Binder substitutions against a Flavobacteriaceae DUF4279 domain-containing protein

Target sequence: MKYQPTTIRLSFCIYGDYFDVDKVTDIIGLSPTETAYKGDQLKYRVSEETFWEYNFAPIETLLIEDNLQVFAAQIIPCLPALSSFIKGFALTSKLLVCVEMSPKESCPAIVFDNKILDILHRLNAWIDIDMYK

Starting minibinder: MIEIEKIYETDDEFKIIYTFENGSKVTVEKTKNGLVIFPDISDTEAKIEIEVPDKEGKFKIKVTLLN

In silico complex, binder last:
Amino acid sequence: MKYQPTTIRLSFCIYGDYFDVDKVTDIIGLSPTETAYKGDQLKYRVSEETFWEYNFAPIETLLIEDNLQVFAAQIIPCLPALSSFIKGFALTSKLLVCVEMSPKESCPAIVFDNKILDILHRLNAWIDIDMYK
Amino acid sequence: MIEIEKIYETDDEFKIIYTFENGSKVTVEKTKNGLVIFPDISDTEAKIEIEVPDKEGKFKIKVTLLN
């Protein structure tokens, strides 16, 4: 049997009706992994919402803090402007946590400290955790 | 079928255990120090969705076991 270590990946998405996805890029300073405007024809579907999405690199770790430190470092410098943009356009954000568990390791605890919770609150965020073995 | 057990709940803190028919569990706990999700799942996929509230809101949590 081939041993596969546990990996954790984060994806950050801002979504809603209509908003300028290029403005989000300007605010954050990151090129998004994917964007779409509501109604855009995607490969296998029509986008039901406007969205801006960035996929962070996966990390082989049992500690989500490793991933969350990277996320926080990217977002904190732009947080006031980004929060104002999200609120001003009544947008929602999502932090997707994908945990691919090693069959030989216990499920890792997923921890969000108060610093991270404050960031997510200011982003009007959901947390989605997908865990699988 | 999911069994939901609220161990405690105050204005700002809570602990909830979700128990599934196959014996898998997910514990979600909010304390003064933050939010912790502790999964004890076997041979399956789980999806946990949490709405992070505004200052006076409450967390809204949905836990689904996928097989």
């Amino acid at each position: 049997m081939k041993y596969q270590p546990t990996t954790i990946r984060l994806s950050f998405c801002i979504y809603g009706d209509y908003f300028d996805v290029d403005k989000v890029t300007d605010i954050i300073g990151l090129s998004p992994t994917e964007t779409a405007y509501k109604g855009d024809q995607l490969k296998y579907r029509v986008s039901e919402e406007t969205f801006w999405e960035y996929n962070f690199a996966p990390i082989e770790t049992l500690l989500i803090e490793d991933n969350l430190q990277v996320f926080a470092a990217q977002i904190i410098p732009c947080l006031p402007a980004l929060s104002s943009f999200i609120k001003g356009f009544a947008l929602t954000s999502k932090l997707l946590v994908c945990v691919e568990m090693s069959p030989k390791e216990s499920c890792p605890a997923i921890v969000f400290d108060n610093k991270i919770l404050d960031i997510l609150h200011r982003l009007n965020a959901w947390i989605d955790i997908d865990m699988y073995k | 079928m999911i069994e939901i057990e609220k161990i405690y709940e105050t204005d700002d803190e809570f602990k909830i255990i979700y128990t599934f028919e196959n014996g898998s569990k997910v514990t979600v706990e909010k304390t003064k120090n933050g939010l912790v999700i502790f999964p004890d799942i076997s041979d399956t996929e789980a999806k946990i969705e949490i709405e992070v509230p505004d200052k006076e809101g409450k967390f809204k949590i949905k836990v689904t076991l996928l097989n």

The site lay between two target strands. Binder strand 4 paired with target Ile110 and Phe112, and strand 5 with target Ile127, Ile129 and Met131. Beside them, a target helix presented Leu117, Leu120 and His121. The binder had 67 residues, so all higher residue numbers belong to the target.

None of these binders was made or assayed; all structures and binding effects were predicted. Each variant was built on the template, meaning the best design so far.

1. Leu35→Met and Ala46→Leu replaced a leucine touching Phe112 and Leu117 and an alanine backbone-paired with Met131. The pair was predicted to preserve affinity, and the template stayed. Met35 lost the leucine's packing while Leu46 gained some against Met131, so the effects may have cancelled.

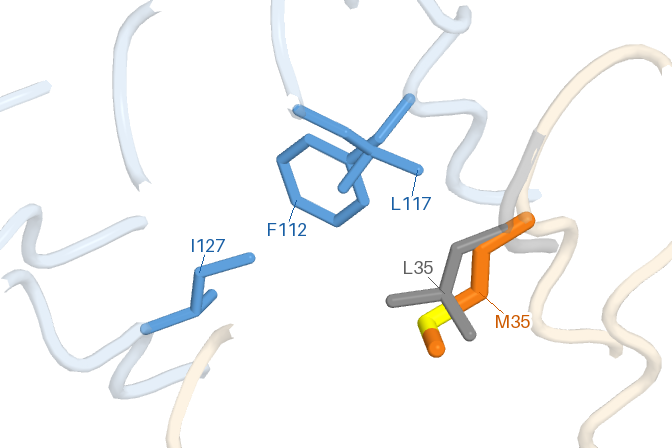
Leu35→Met near Phe112, Leu117 and Ile127, with the old side chain gray, the new one orange and target residues blue. These views use one predicted model apiece and draw its polar contacts as dashes; the discussion ignores those that don't recur across predictions.

2. Ile37→Tyr and Pro39→Gly altered strand 4, where the isoleucine touched Phe112 and Ile129, and the proline Cys107 and Met131. Afterward, the modelled binder held on far more loosely. Tyr37 reached Met131 but left Phe112, Gly39 only grazed Cys107, and Ala46 lost its backbone pairing. Aromatic bulk or glycine's flexibility may have unsettled the strands.

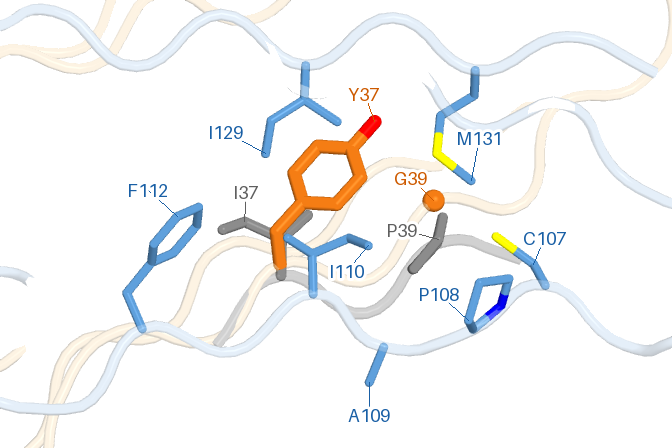
Ile37→Tyr and Pro39→Gly near target Cys107, Phe112, Ile129 and Met131.

3. Pro39→Ile, Ile48→Tyr and Asp54→Ser changed that proline, an isoleucine paired with Ile129, and an aspartate grazing His121. The model expected binding to fall. The binder shifted, with Ile39 meeting Ile129 and Met131 and Tyr48 finding no lasting partner, which suggested a poor fit for the larger side chains.

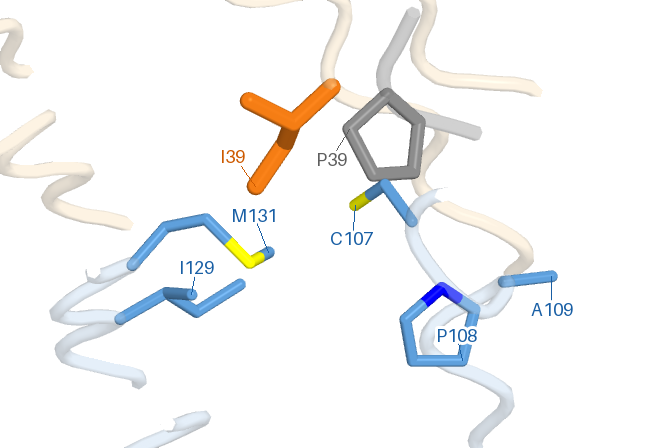
Pro39→Ile near target Cys107, Ile129 and Met131.

4. Glu45→Pro and Val52→Asp changed loop residues, the first against Tyr132, the second against Leu120, His121 and Ile127. Grafting them on improved the predicted grip, and both entered the template. Pro45 kept Tyr132, while Asp52 gave up Leu120, Ile127 and a backbone bond to Ala125 but hydrogen-bonded to His121. That bond or proline's rigidity may have outweighed the losses.

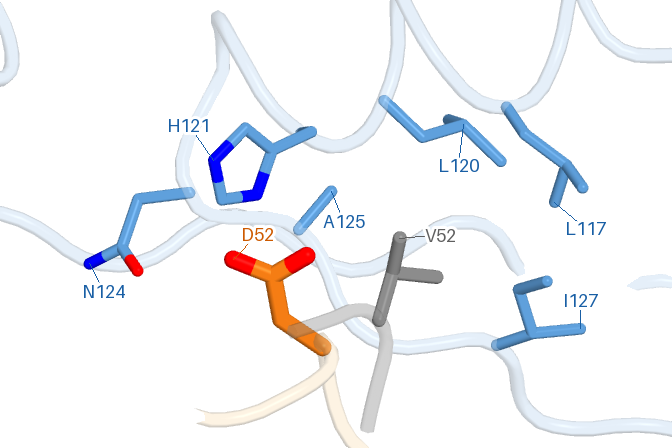
Val52→Asp near target Leu120, His121 and Ile127.

5. Ala46→Glu and Glu51→Met replaced Met131's backbone partner and a glutamate brushing Trp126. In this binder, they reduced predicted binding. Neither new residue held a contact, and Lys47 lost its salt bridges to Asp128 and Asp130. An added acid near those aspartates may have displaced the strand.

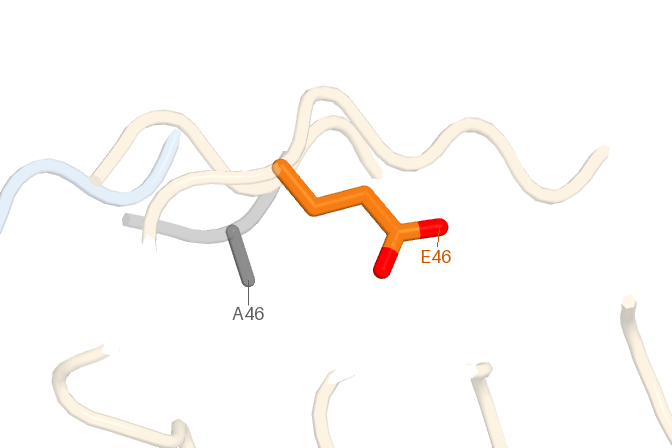
Ala46→Glu, with the old binder overlaid on the new pose and no target residue close enough to draw.

6. Phe38→His, Ile48→Leu and Ile50→Arg changed a ring against Ala109 and the backbone partners of Ile129 and Ile127. This variant was predicted to bind far worse. His38 kept Ala109, but the binder shifted and positions 46, 48 and 50 came unpaired. Arginine's charge may have been unwelcome along this hydrophobic stretch.

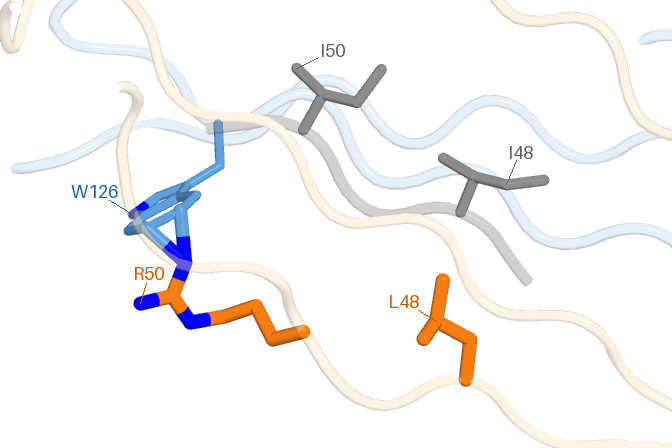
Ile48→Leu and Ile50→Arg near target Trp126, with the old binder overlaid on the new pose.

7. Ile37→Ser and Leu66→Gln replaced the isoleucine against Phe112 and Ile129 and a leucine without a lasting contact. They were predicted to reduce affinity sharply. Ser37 kept the backbone bond to Ile110 but lost the packing, suggesting that pairing alone was insufficient here.

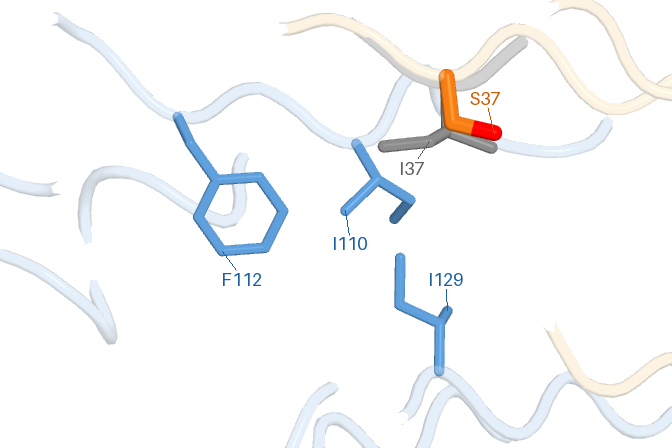
Ile37→Ser near target Ile110, Phe112 and Ile129.

8. Leu35→Glu, Ile37→Met and Pro39→Val changed the row covering Leu117, Phe112, Ile129, Cys107 and Met131. After these substitutions, the computed hold was far looser. The binder could not be placed reliably, so the cost of burying Glu35 was only a possible explanation.

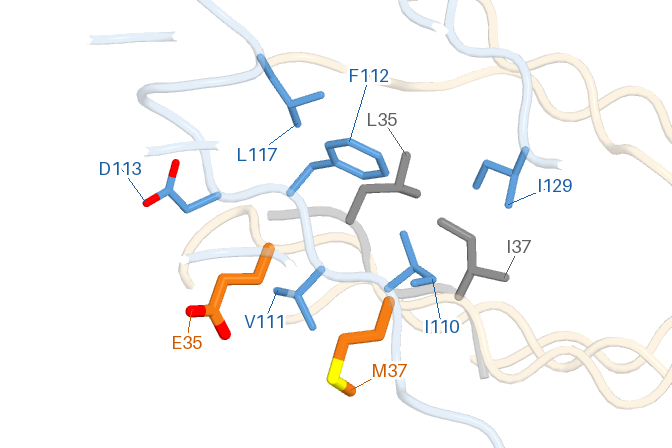
Leu35→Glu and Ile37→Met with target Phe112, Asp113, Leu117 and Ile129.

9. Val36→Lys and Lys47→Ile replaced a valine against Val111 and the lysine bridging Asp128 and Asp130. The model expected binding to hold, and the template stayed. Lys36 still lay against Val111, while Ile47 only brushed the aspartates, so the salt bridges appeared dispensable in this combination.

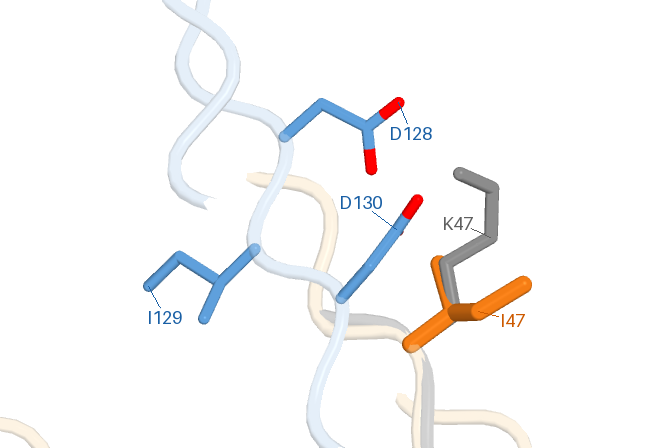
Lys47→Ile near target Asp128, Ile129 and Asp130.

10. Thr27→Ile, Val36→Phe and Pro53→Leu changed a noncontacting threonine, the valine against Val111 and a proline grazing His121. Adding them improved the modelled grip, and all were carried forward. Phe36 kept Val111, Ile27 stayed off the interface, and Leu53 reached Leu120 and Ile127. Covering the hydrophobic patch vacated by Val52 plausibly helped, though no substitution was isolated.

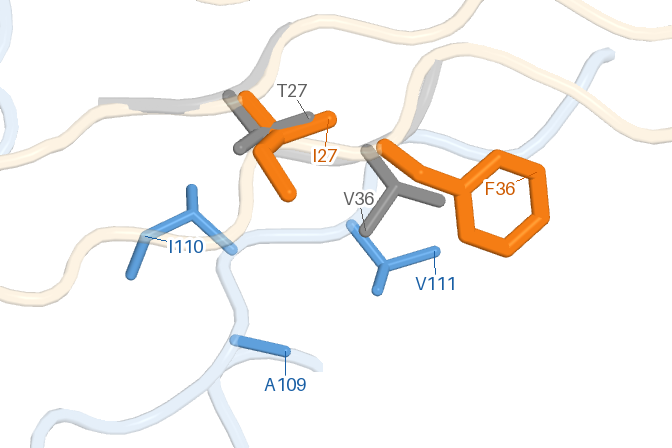
Val36→Phe and Thr27→Ile with target Ala109, Ile110 and Val111.

11. Phe38→Lys, Ala46→Ser and Lys47→Ser altered the partners of Ala109, Met131 and the target aspartates, respectively. In this binder, they greatly reduced computed binding. The pose moved and all three positions disengaged, perhaps because lost aromatic packing compounded a weakened strand 5.

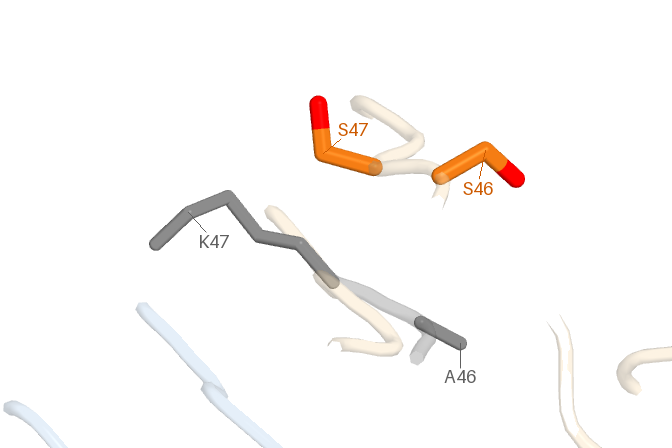
Lys47→Ser and Ala46→Ser, with the old binder overlaid on the new pose and no target residue within drawing range.

12. Pro45→Glu and Leu53→Ile replaced the proline against Tyr132 and the leucine against Leu120 and Ile127. Predicted binding came out about the same, and the template stayed. Glu45 kept Tyr132, while Ile53 added Leu117, Trp126 and a backbone bond to His121. Either branched side chain seemed to suit this patch.

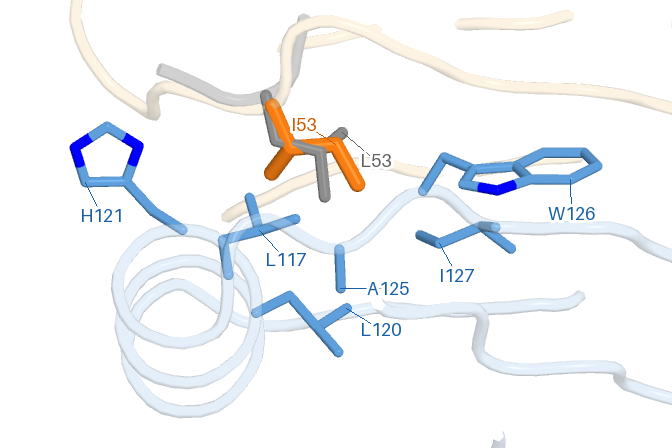
Leu53→Ile near target Leu117, Leu120, His121, Trp126 and Ile127.

13. Ile41→Leu, Ala46→Ser and Ile48→Ser changed a loop residue touching Met101 and Met131, and the backbone partners of Met131 and Ile129. They were predicted to reduce affinity. In a shifted pose, Leu41 met Cys107 and Lys133, and neither serine engaged. Small polar side chains probably supported strand 5 poorly.

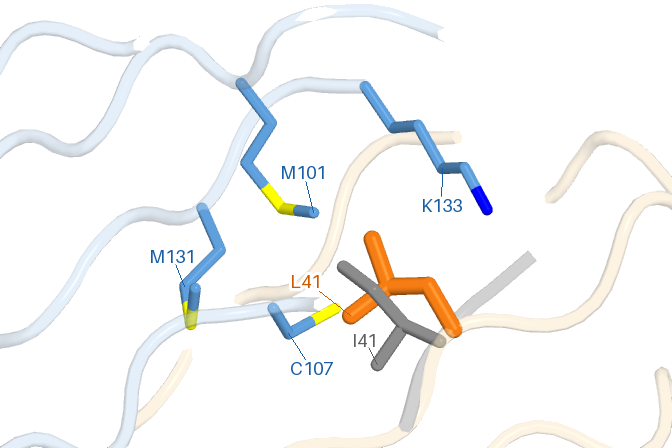
Ile41→Leu with target Met101, Cys107, Met131 and Lys133.

14. Pro39→Trp and Glu51→Ile replaced the proline against Cys107 and Met131 and a glutamate against Trp126. Afterward, the modelled binder held on much more loosely. Ile51 kept Trp126, and Trp39 spread to Val99, Met101, Pro108 and Ile110, while Ile41 lost Met101. The contacts did not explain so large a drop.

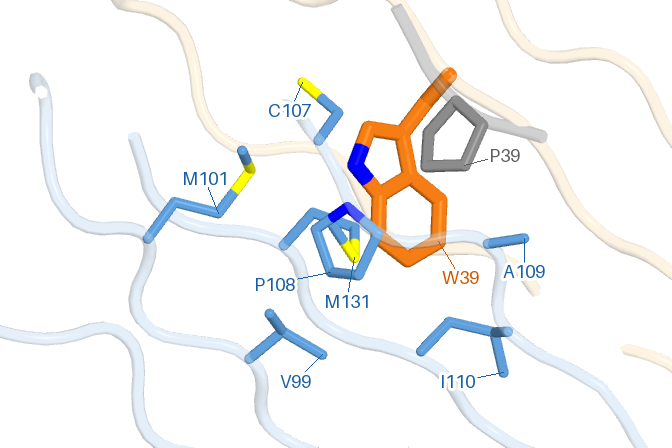
Pro39→Trp near target Val99, Met101, Cys107 and Met131.

15. Ile37→Val, Ile50→Phe and Leu66→Tyr changed the backbone partners of Ile110 and Ile127 and a noncontacting leucine. The model expected binding to fall. Phe50 gained packing against Ile127 and Ile129, and Tyr66 bonded to Asp130, but side-chain contact was lost between position 37 and Ile110 and between Ile48 and Ile129. Those losses may have mattered more.

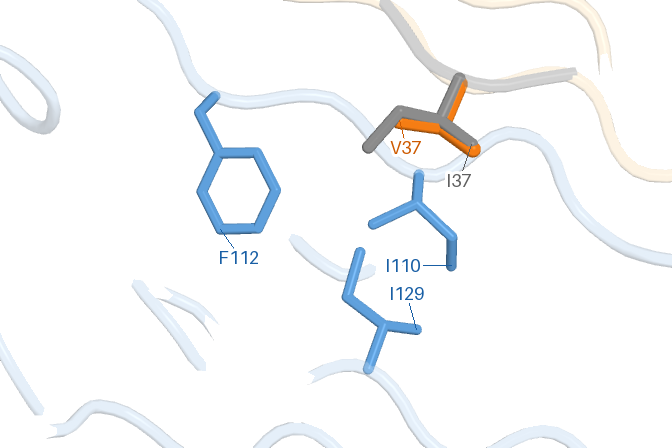
Ile37→Val near target Ile110, Phe112 and Ile129.

16. Lys47→Glu, Glu49→Asp and Ile50→Phe altered the bridging lysine, an acid beside Trp126 and Asp128, and Ile127's backbone partner. Grafting them on greatly loosened the predicted grip. The binder shifted and all three lost contact. Since a neutral residue at 47 had been tolerated, repulsion between Glu47 and the target aspartates was a plausible contributor.

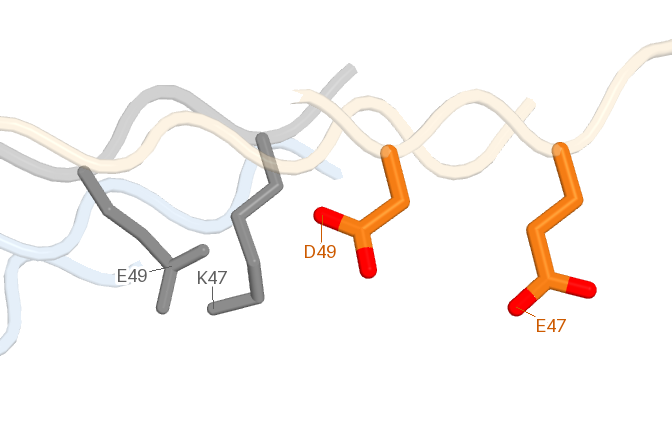
Lys47→Glu and Glu49→Asp, with the old binder overlaid on the new pose and no target residue near enough to show.

17. Leu35→Val, Ala46→Val and Ile48→Phe replaced the backbone partners of Phe112, Met131 and Ile129. In this binder, they strongly reduced predicted binding. The backbone bonds survived, but Val35 lost side-chain contact with Phe112, and Phe48 extended to Met131. A gap at 35 or crowding at 48 may have been responsible.

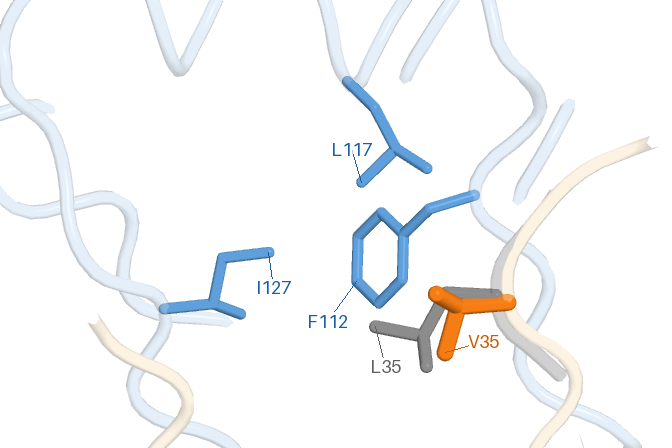
Leu35→Val near target Phe112, Leu117 and Ile127.

18. Ile2→Val, Lys55→Pro and Lys58→Leu changed residues with no lasting target contact. This variant was predicted to bind better and became the template. Pro55 rested against His121, which left Asp54 and gained a backbone bond from Leu53, while Phe59 reached Leu117. Val2 and Leu58 stayed off the interface. The loop may have settled more favorably against the helix.

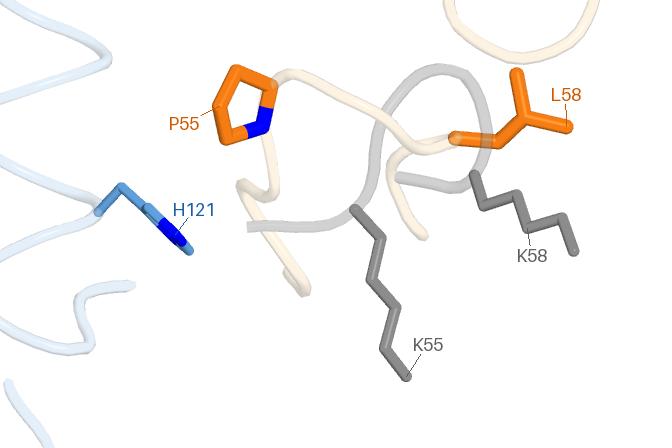
Lys55→Pro and Lys58→Leu with target His121, the old binder overlaid on the new pose.

19. Asp40→Tyr and Asp54→Asn replaced acids grazing Cys107 and His121, respectively. They were predicted to preserve affinity, and the template stayed. Asn54 leaned against His121 and Tyr40 found no partner, suggesting that both positions were peripheral.

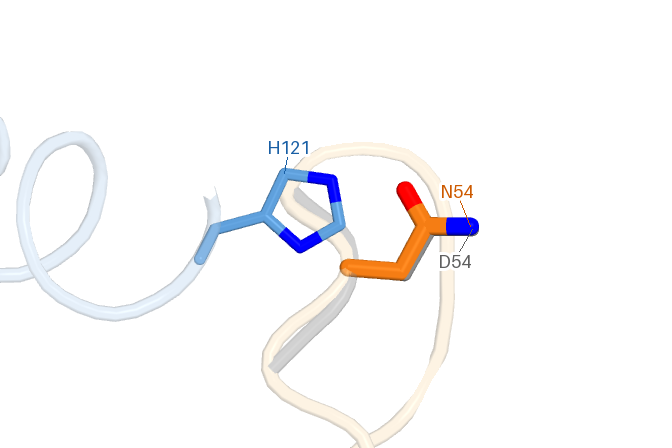
Asp54→Asn near target His121.

The best design was variant 18, which combined Ile2→Val, Thr27→Ile, Val36→Phe, Glu45→Pro, Val52→Asp, Pro53→Leu, Lys55→Pro and Lys58→Leu. It was predicted to bind far better than the starting design, with a confidently modelled interface.

Final sequence: MVEIEKIYETDDEFKIIYTFENGSKVIVEKTKNGLFIFPDISDTPAKIEIEDLDPEGLFKIKVTLLN

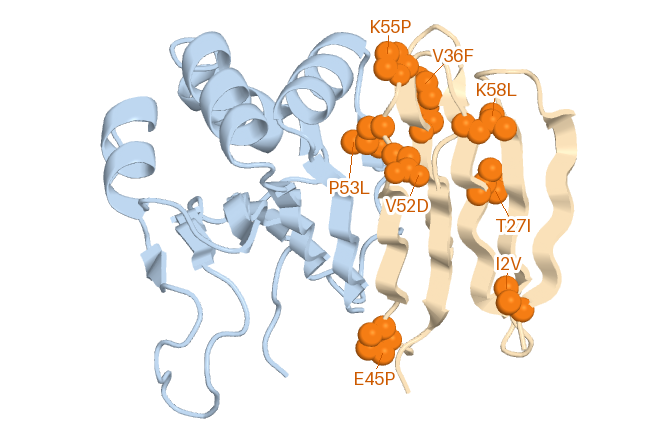
The final complex, with the target pale blue, the binder pale orange and side chains that differ from the start as orange spheres.

The predictions favored a binder paired with both target strands, through positions 35 and 37 on one side and 46, 48 and 50 on the other. Moderately sized hydrophobic side chains suited this core: Leu35, Ile37, Pro39, Ile48 and Ile50, with nonpolar Ala46 and with Phe38 over Ala109. At the target helix, they favored leucine or isoleucine at 53 against Leu120 and Ile127, with Asp52 and Pro55 near His121, although each arrived alongside other substitutions. Positions 36, 40, 45 and 54 appeared permissive, and 47 accepted lysine or isoleucine.

The predictions disfavored variants that put polar or aromatic side chains at 37, 48 or 50, shortened 35 or 37, replaced Pro39, or placed serine or acids at 46 and 47 near the target aspartates. Keeping both strands paired and closely fitted appeared to matter more than adding contacts.